# Minibinder recognition of a DUF4365 domain from Flavobacteriales

A tyrosine in a loop of the target, just ahead of a helix, was the most distinctive residue of this site, offering both an aromatic face and a hydroxyl group. The target was a DUF4365 domain-containing protein from Flavobacteriales, and the binder was a helical miniprotein of 94 residues. Every structure, and every gain, loss or tie described here, was estimated by computation rather than measured.

Target sequence: MTLAGTNEAEFNEIIESKFGKILNGKRIWRDENYSVEISVDQTIETDDYNILIEIDSGNYAKLIVGQYILLNELLNSSNKKTVFIVVHFYNRNAKKTYNPERTSRNLNLVNDKLLLNKGIPFLIFNYNTFIDFINPINSISELNHKINDILI

Starting binder: SAERRRALIAELRERFLRELADDPDADGDEIDEVIERAESYAEALRRVLAGRSPEERRLVLDLFADDDDDDGADTYLDRVAARFIRMAFEVALS

Folding the sequences together gives this model.
């Protein structure tokens, strides 16, 4: 079993133990000719948001940059807002905890220089900041409200 | 041509795998997986950005330049991915 599969299972357990079966699974977007595609590992739907979730097992800031660009190019319009959540779920015994700002500064640069500040809003976590974010939330409604508080 | 681009990228992939094969910290399966994802993203980026200006395409190449990584976190595979995406995307733009 890969490290990525183990981390995805742990993420799913954290979410499902708190909220039940709210994870809608992998989602894929494709262009008209099906020549380009991009996916995310999980999705959650709240009242106001389609939440797109990447569970990253390798501190892959640069793959996330590519994924973010592709998501912005391939997402279809929707009556709900979209938020892109990345959780760097790297908990090996490393010398230091991964700094989510390594990823978020790249996504900010994409938004500023390529997307004219109209890119998909995002929240970037490492394991510890994700736990701090999710632990006080006890319902899907509270998750929706917390995301609103951060983004709006 | 598309055939020549694919041949150059395949040759590049083989060089990366050879360079990394002697690294005692490298897991060959992880490296293969990372390079496969990186190649897929580079090809997708080439296609979706084909209509962008040369300045915008240069900006995307610069996003994949090596970052300072002295914070102690393990970023080895990310740097492999970034280097491969940049080189593969640059081949496509030549």
């Amino acid at each position: 079993m890969t490290l990525a599969g183990t981390n995805e299972a742990e993420f799913n357990e954290i979410i499902e133990s708190k909220f039940g079966k709210i994870l809608n699974g992998k989602r894929i977007w494709r262009d008209e000719n099906y020549s380009v595609e991009i996916s995310v590992d999980q999705t959650i739907e709240t009242d106001d948001y389609n939440i797109l979730i990447e569970i990253d097992s390798g501190n892959y800031a640069k793959l996330i940059v590519g994924q973010y660009i592709l998501l912005n190019e391939l997402l279809n319009s929707s009556n709900k807002k979209t938020v892109f959540i990345v959780v760097h779920f790297y908990n090996r015994n490393a010398k230091k905890t991964y700094n989510p700002e390594r990823t978020s500064r790249n996504l900010n640069l994409v938004n500023d220089k390529l997307l004219l500040n109209k890119g998909i809003p995002f929240l970037i976590f490492n394991y510890n900041t994700f736990i701090d974010f999710i632990n006080p939330i006890n319902s899907i409604s509270e998750l929706n409200h917390k995301i609103n508080d951060i983004l709006i | 041509s598309a055939e020549r681009r694919r041949a150059l990228i395949a040759e590049l992939r083989e060089r990366f795998l050879r360079e990394l094969a002697d690294d005692p910290d490298a897991d060959g399966d992880e490296i293969d997986e990372v390079i496969e994802r990186a190649e897929s993203y580079a090809e997708a980026l080439r296609r979706v950005l084909a209509g962008r200006s040369p300045e915008e395409r240069r900006l995307v190449l610069d996003l994949f330049a090596d970052d300072d990584d002295d914070d102690g976190a393990d970023t080895y595979l990310d740097r492999v991915a970034a280097r491969f995406i940049r080189m593969a995307f640059e081949v496509a733009l030549s």

The tyrosine, target Y60, touched the binder's V34 and L77. Binder helices 2 and 3 covered a largely hydrophobic surface that included target L63, V65, I69, L70 and L114, while acidic binder residues paired with target R92, R102 and R105. Each round introduced mutations into the parent, the best design up to that point, and was judged against it.

## Round 1: D66T and G72E

The binder was changed from D to T at position 66 and from G to E at position 72. D66, in a loop, had no lasting contact with the target, and G72, in helix 4, only grazed target K95 and K96.

Predicted binding was essentially unchanged, and the starting design remained the parent. In a shifted pose, T66 brushed target K62 and E72 lay against target R102. Binder D68 gained a salt bridge to target K62, but binder D74 lost its backbone hydrogen bond to target N59, so gains and losses may have cancelled.

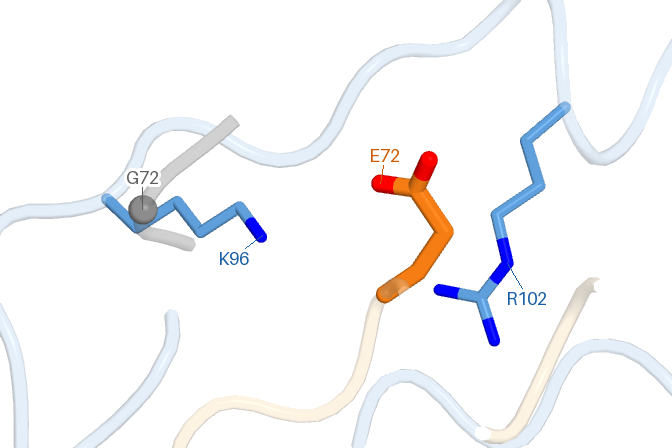
G72E near target K96 and R102, with the old binder laid onto the new pose, the old side chain in gray, the new one in orange and target residues in blue. Here and below, any dashes link polar atoms that lie close in one sampled model; only those that persist from model to model count as bonds in the text.

## Round 2: D74E and D78E

Two mutations each lengthened an acidic side chain, D to E at positions 74 and 78. D74, in a loop, had hydrogen-bonded to target N59 and Y90. D78, in helix 5, had lain along target N59 through K62, bonding to the backbone of A61 and K62 and forming a salt bridge with R102.

The variant was predicted to bind better and became the parent. The pose moved: E74 rested on target K96, while E78 lay against target G58, N59 and Y60 and paired with R92. Binder E30 also gained a hydrogen bond to target Y60. The longer side chains plausibly allowed a better fit around this loop, although their separate contributions were unknown.

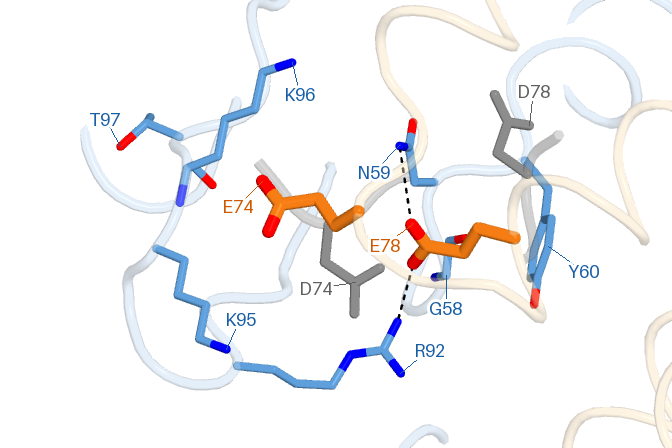
D74E and D78E with target G58, N59, Y60, R92, K95, K96 and T97, the old binder laid onto the new pose.

## Round 3: E33D and E56D

Two acidic side chains were shortened, E to D at positions 33 and 56. E33, in helix 2, had made only marginal contact with target A4, and E56, in helix 3, had rested on target L114.

The model found no appreciable difference in binding, and the parent was kept. D33 had no persistent contact, whereas D56 still reached target L114. Apparently neither site needed the extra length of glutamate.

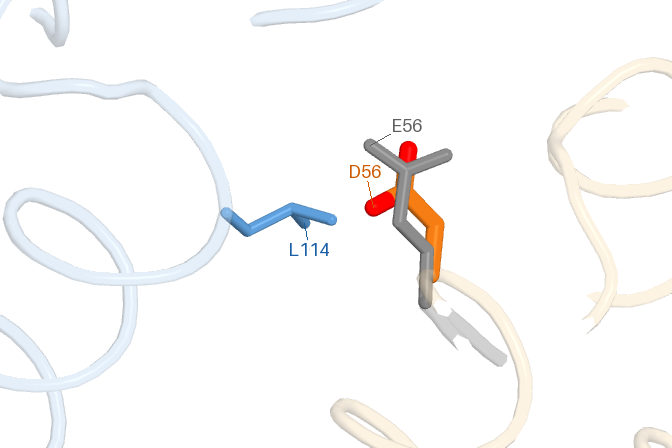
E56D beside target L114.

## Round 4: D29T and E78Q

This variant carried D to T at position 29 and E to Q at position 78. D29, in helix 2, had touched target T2, and E78 had lain along the target's Y60 loop while pairing with R92.

Predicted binding was reduced, so both mutations were dropped. T29 lost hold of the target. Q78 touched target G58 and bonded to the backbone of S57, but the salt bridge was gone, as was the hydrogen bond from binder E30 to target Y60. Glutamine matches glutamate in size and lacks its charge, which suggested that charge mattered here, though the mutation at 29 may have shared the blame.

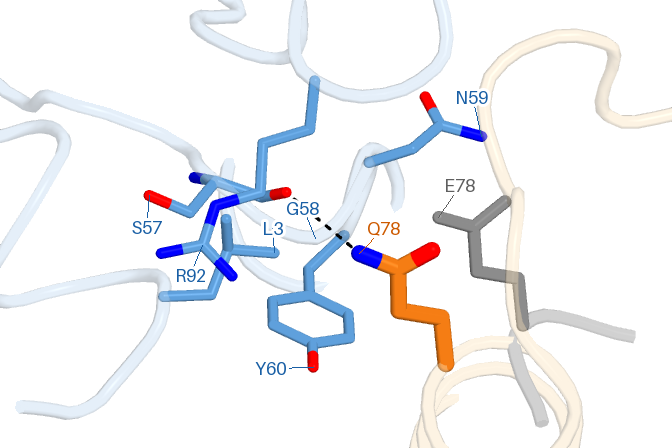
E78Q among target L3, S57, G58, N59, Y60 and R92.

## Round 5: V34I and R47K

Helix 2 received V to I at position 34 and R to K at position 47. V34 had sat against target Y60, while R47 had hydrogen-bonded to target S35 and leaned on V36.

The variant was about as likely to bind as the parent, by the model, and did not replace it. I34 kept the contact with target Y60. K47 lay against target Y34 and V36 and bonded to the Y34 backbone. Each replacement seemed to preserve enough of the original chemistry to do a similar job.

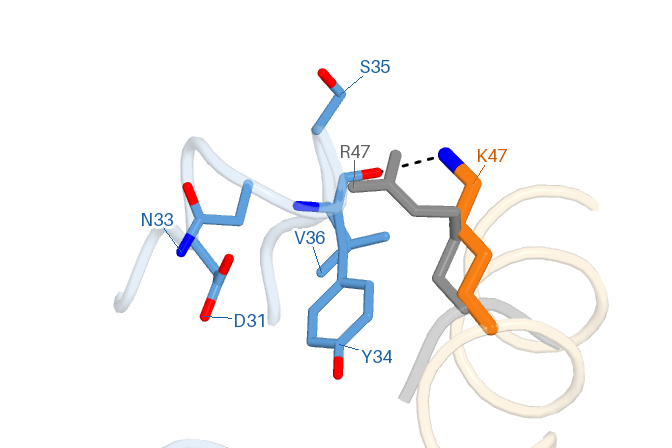
R47K alongside target D31, N33, Y34, S35 and V36.

## Round 6: R52D and L63F

The mutations were R to D at position 52 and L to F at position 63. From the loop between helices 2 and 3, R52 had formed a salt bridge with target E73 and had both touched L114 and bonded to its backbone. Binder L63, in helix 3, had nestled against target N106, L109 and V110.

Predicted binding was sharply reduced, and the parent stood. D52 made no stable contact, while F63 kept the leucine's partners and added target V65. The likelier cause was the charge reversal, which removed an anchor and put an acid near target E73, but a poor fit of the aromatic ring could not be excluded.

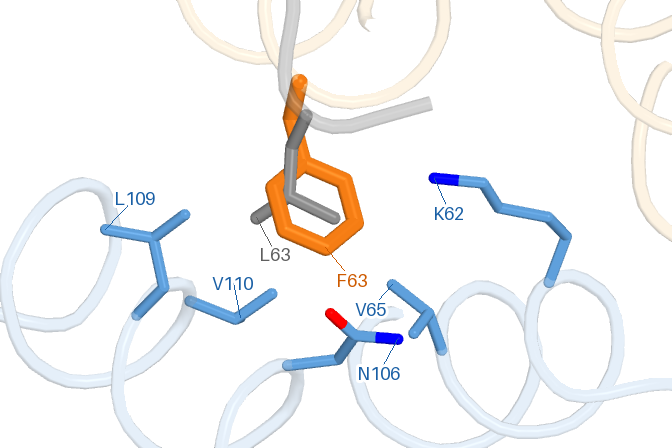
L63F with target K62, V65, N106, L109 and V110.

## Round 7: D68Y and D69E

Helix 4 was changed from D to Y at position 68 and from D to E at position 69. D68 had only skimmed target R102, and D69 had formed a salt bridge with target K62.

Predicted binding stayed level, and neither mutation was kept. Y68 lay against target R102 and N106, with hydrogen bonds to N106 and to the backbone of R102 and T103. E69 gave up the salt bridge and merely brushed target R102. The tyrosine's new interactions may simply have offset that loss.

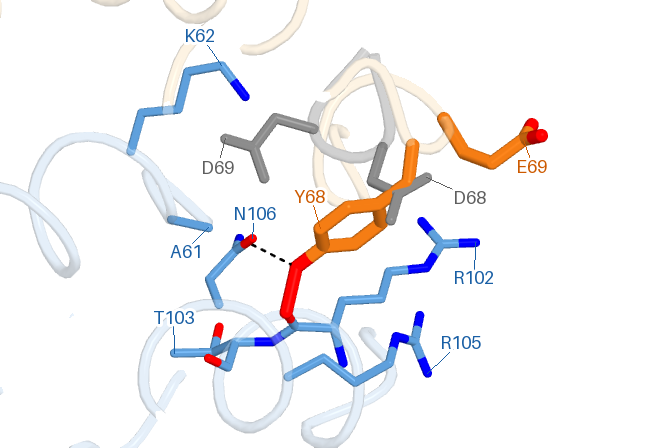
D68Y and D69E near target A61, K62, R102, T103, R105 and N106.

## Round 8: L45W and I85F

Aromatic residues entered through L to W at position 45 and I to F at position 85. L45, in helix 2, had fitted against target G66, I69 and L70. I85, in helix 5, had touched target Y60 and L63.

This design was predicted to bind far worse and was discarded. The model could not place it on the target with confidence, so no new contacts could be assigned. One or both rings may have been too bulky for the space the aliphatic side chains had filled.

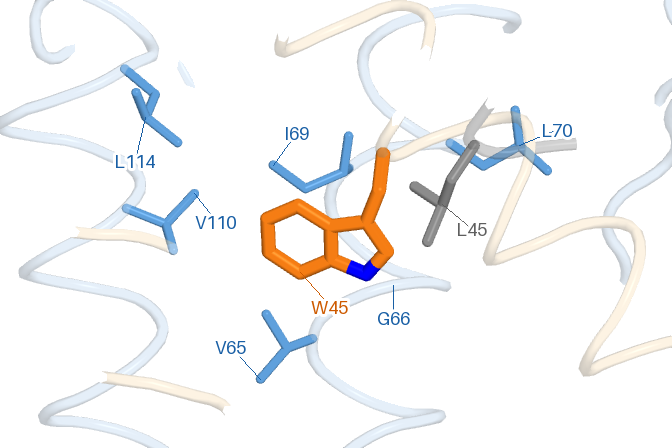
L45W with target V65, G66, I69, L70, V110 and L114.

## Round 9: D29T and E56I

Here D to T at position 29 was paired with E to I at position 56. In the parent, D29 touched target T2 and E56 lay against target L114.

The variant was much less likely to bind, by the model, and the parent remained. T29 again lost contact, I56 only grazed target K113 and L114, and binder R52 no longer rested on target L114. Since aspartate had been tolerated at 56, an acid there may help to position nearby R52. Both designs containing T29 had fared worse, however, so the cause stayed uncertain.

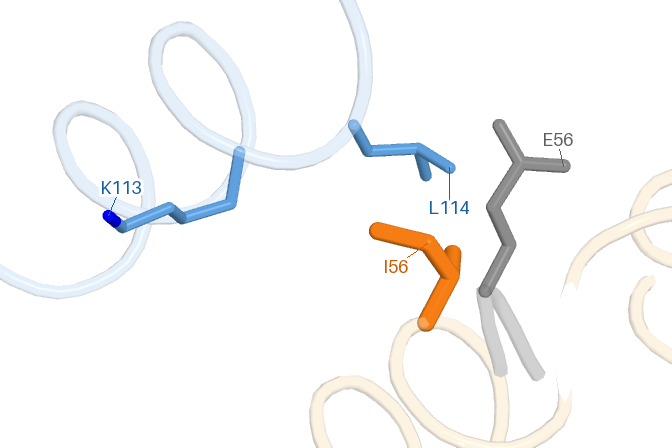
E56I next to target K113 and L114.

## Round 10: R37H and I85M

The binder took R to H at position 37 and I to M at position 85. R37, in helix 2, had paired with target E54 and touched target L63, and I85 had rested on target Y60 and L63.

The pair reduced predicted binding and was not carried forward. H37 had no consistent contact. M85 touched target K62 and L63 but left Y60, as did binder A81. Histidine is shorter than arginine and mostly uncharged, so the missing salt bridge was a plausible cause, as was the thinner cover over the tyrosine.

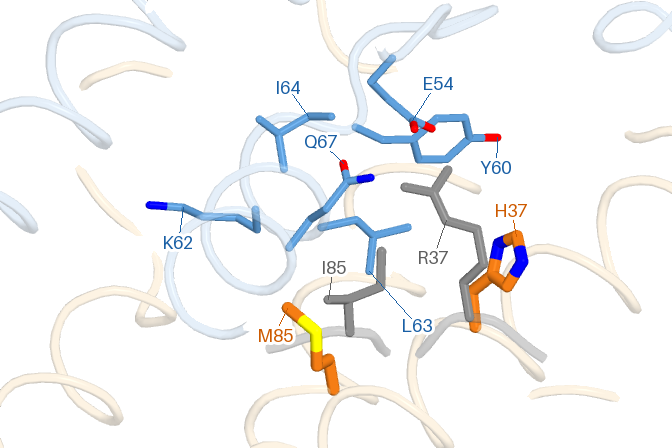
R37H and I85M with target E54, Y60, K62, L63, I64 and Q67.

## Round 11: R47L and D66A

Two charges were removed, by R to L at position 47 and D to A at position 66. R47 had bonded to target S35 and touched V36, while D66 had no settled partner.

The model expected worse binding, and the parent was retained. L47 lay against target Y34 and V36 without a hydrogen bond, and A66 just reached target K62. Set beside the tolerated lysine, this suggested that position 47 benefited from a long, basic hydrogen-bond donor, although the alanine's effect was not isolated.

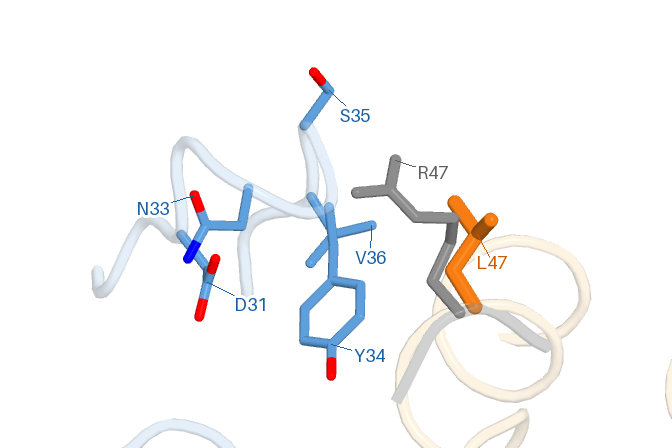
R47L beside target D31, N33, Y34, S35 and V36.

## Round 12: L45F and R47M

Helix 2 was altered by L to F at position 45 and R to M at position 47. L45 had contacted target G66, I69 and L70, and R47 had engaged target S35 and V36.

Predicted binding fell steeply, and the mutations were dropped. F45 kept target G66 and I69 but lost L70, and M47 touched only target Y34. The salt bridge from binder R52 to target E73 also disappeared. The ring may have unseated this end of the helix, while methionine, like leucine, could not replace the arginine's hydrogen bond.

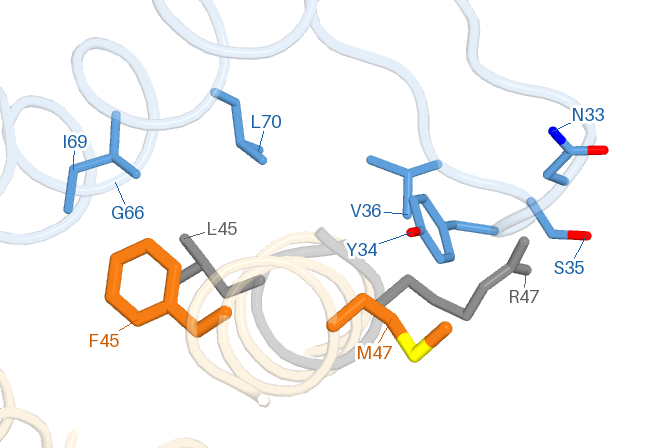
L45F and R47M with target N33, Y34, S35, V36, G66, I69 and L70.

## Round 13: L45I and F89D

This round combined L to I at position 45 with F to D at position 89. L45 had sat on target G66, I69 and L70, whereas F89, in helix 5, had only glanced off target K62 and L63.

The design was far less likely to bind, by the model, and the parent stayed. No reliable pose emerged, leaving no contacts to explain the result. Isoleucine has the volume of leucine but branches nearer the backbone, so position 45 may have required a particular shape. Replacing a hydrophobic ring with a charge at 89 could also have destabilized the binder itself.

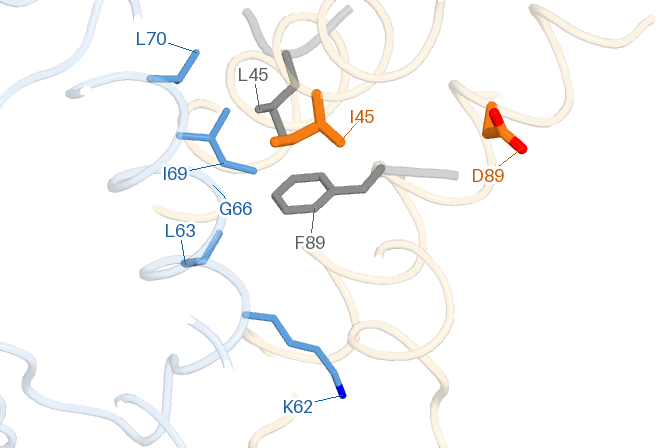
L45I and F89D with target K62, L63, G66, I69 and L70.

## Round 14: R37S and Y41F

The mutations, both in helix 2, were R to S at position 37 and Y to F at position 41. R37 had formed the salt bridge with target E54, and Y41 had lodged among target I38, L63, Q67 and L70.

Predicted binding was greatly reduced, and the variant was set aside. F41 kept all of the tyrosine's partners, but S37 made only faint contact with target L63. As with histidine at 37, the lost salt bridge was the most visible explanation, though a role for the tyrosine hydroxyl remained possible.

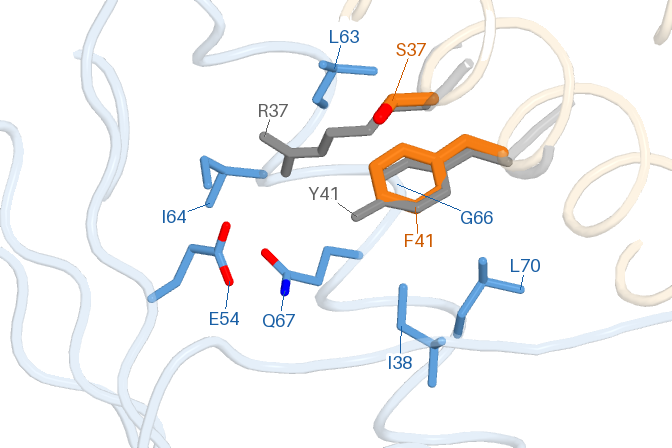
R37S and Y41F among target I38, E54, L63, I64, G66, Q67 and L70.

## Round 15: F64L and G72E

The binder was changed from F to L at position 64 and from G to E at position 72. F64, in helix 3, had lain against target K62 and V65, with a backbone hydrogen bond to K62. G72 had bonded through its backbone to target N59.

Predicted binding was improved, and this design became the parent. L64 touched only target K62. E72 kept the backbone bond, formed a salt bridge with target K96 and rested on R102. Binder D68 also paired with target R102, and binder L49 reached target I69. Better charge matching was a likely contributor, but E72 had brought no net gain in round 1, with a different parent and companion mutation, so neither change could take sole credit.

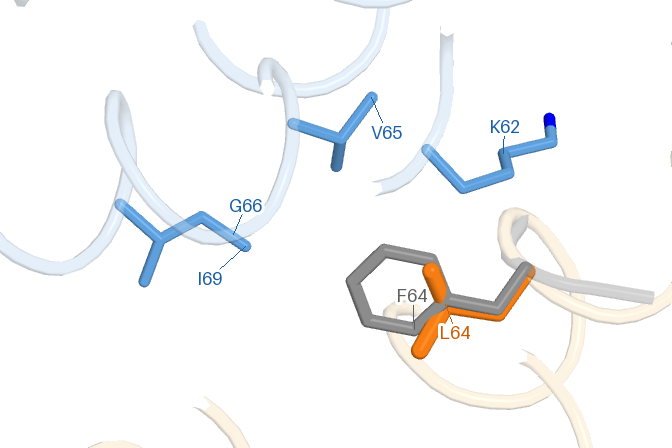
F64L near target K62, V65, G66 and I69.

## The final design

The design from round 15 was the best overall, carrying F64L, G72E, D74E and D78E. It was predicted to bind better than the starting binder, and its interface was modelled with confidence.

Final binder: SAERRRALIAELRERFLRELADDPDADGDEIDEVIERAESYAEALRRVLAGRSPEERRLVLDLLADDDDDDEAETYLERVAARFIRMAFEVALS

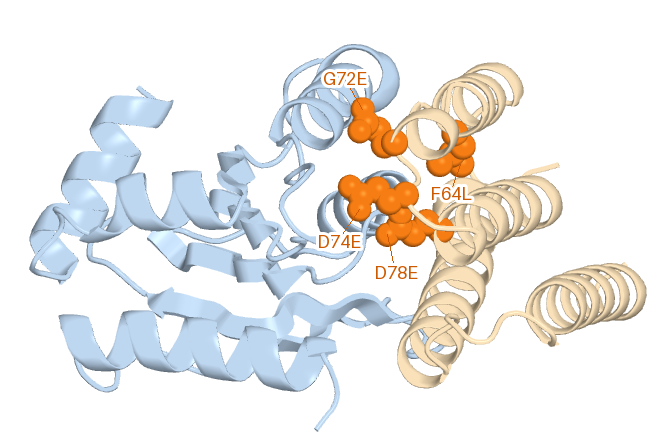
The whole final complex, with the target in pale blue, the binder in pale orange and the side chains that differ from the start as orange spheres.

## What the predictions favored

Because the mutations came in pairs, preferences at single positions remained inferences. The predictions favored a close-fitting hydrophobic center, with binder Y41, L45, V48, V60 and L63 covering the target surface around L63, V65, I69 and L70. Binder V34, A81 and I85 lay against target Y60, and E30 hydrogen-bonded to it. Every design that replaced L45 or I85 fared worse, whereas isoleucine was tolerated at 34.

Around that center, the model favored complementary charges with enough reach. Arginines at binder positions 37 and 52 met target E54 and D56 on one side and E73 on the other. Position 47 accepted arginine or lysine, and position 56 either acid. Glutamates at 72, 74 and 78, together with D68 and D69, suited the basic patch formed by target R92, K96, R102 and R105.

The changes to avoid, on these predictions, were aromatic bulk at binder positions 45 and 85, loss of the positive charge at 37, 47 or 52, and probably loss of the acid at 29, 56 or 78.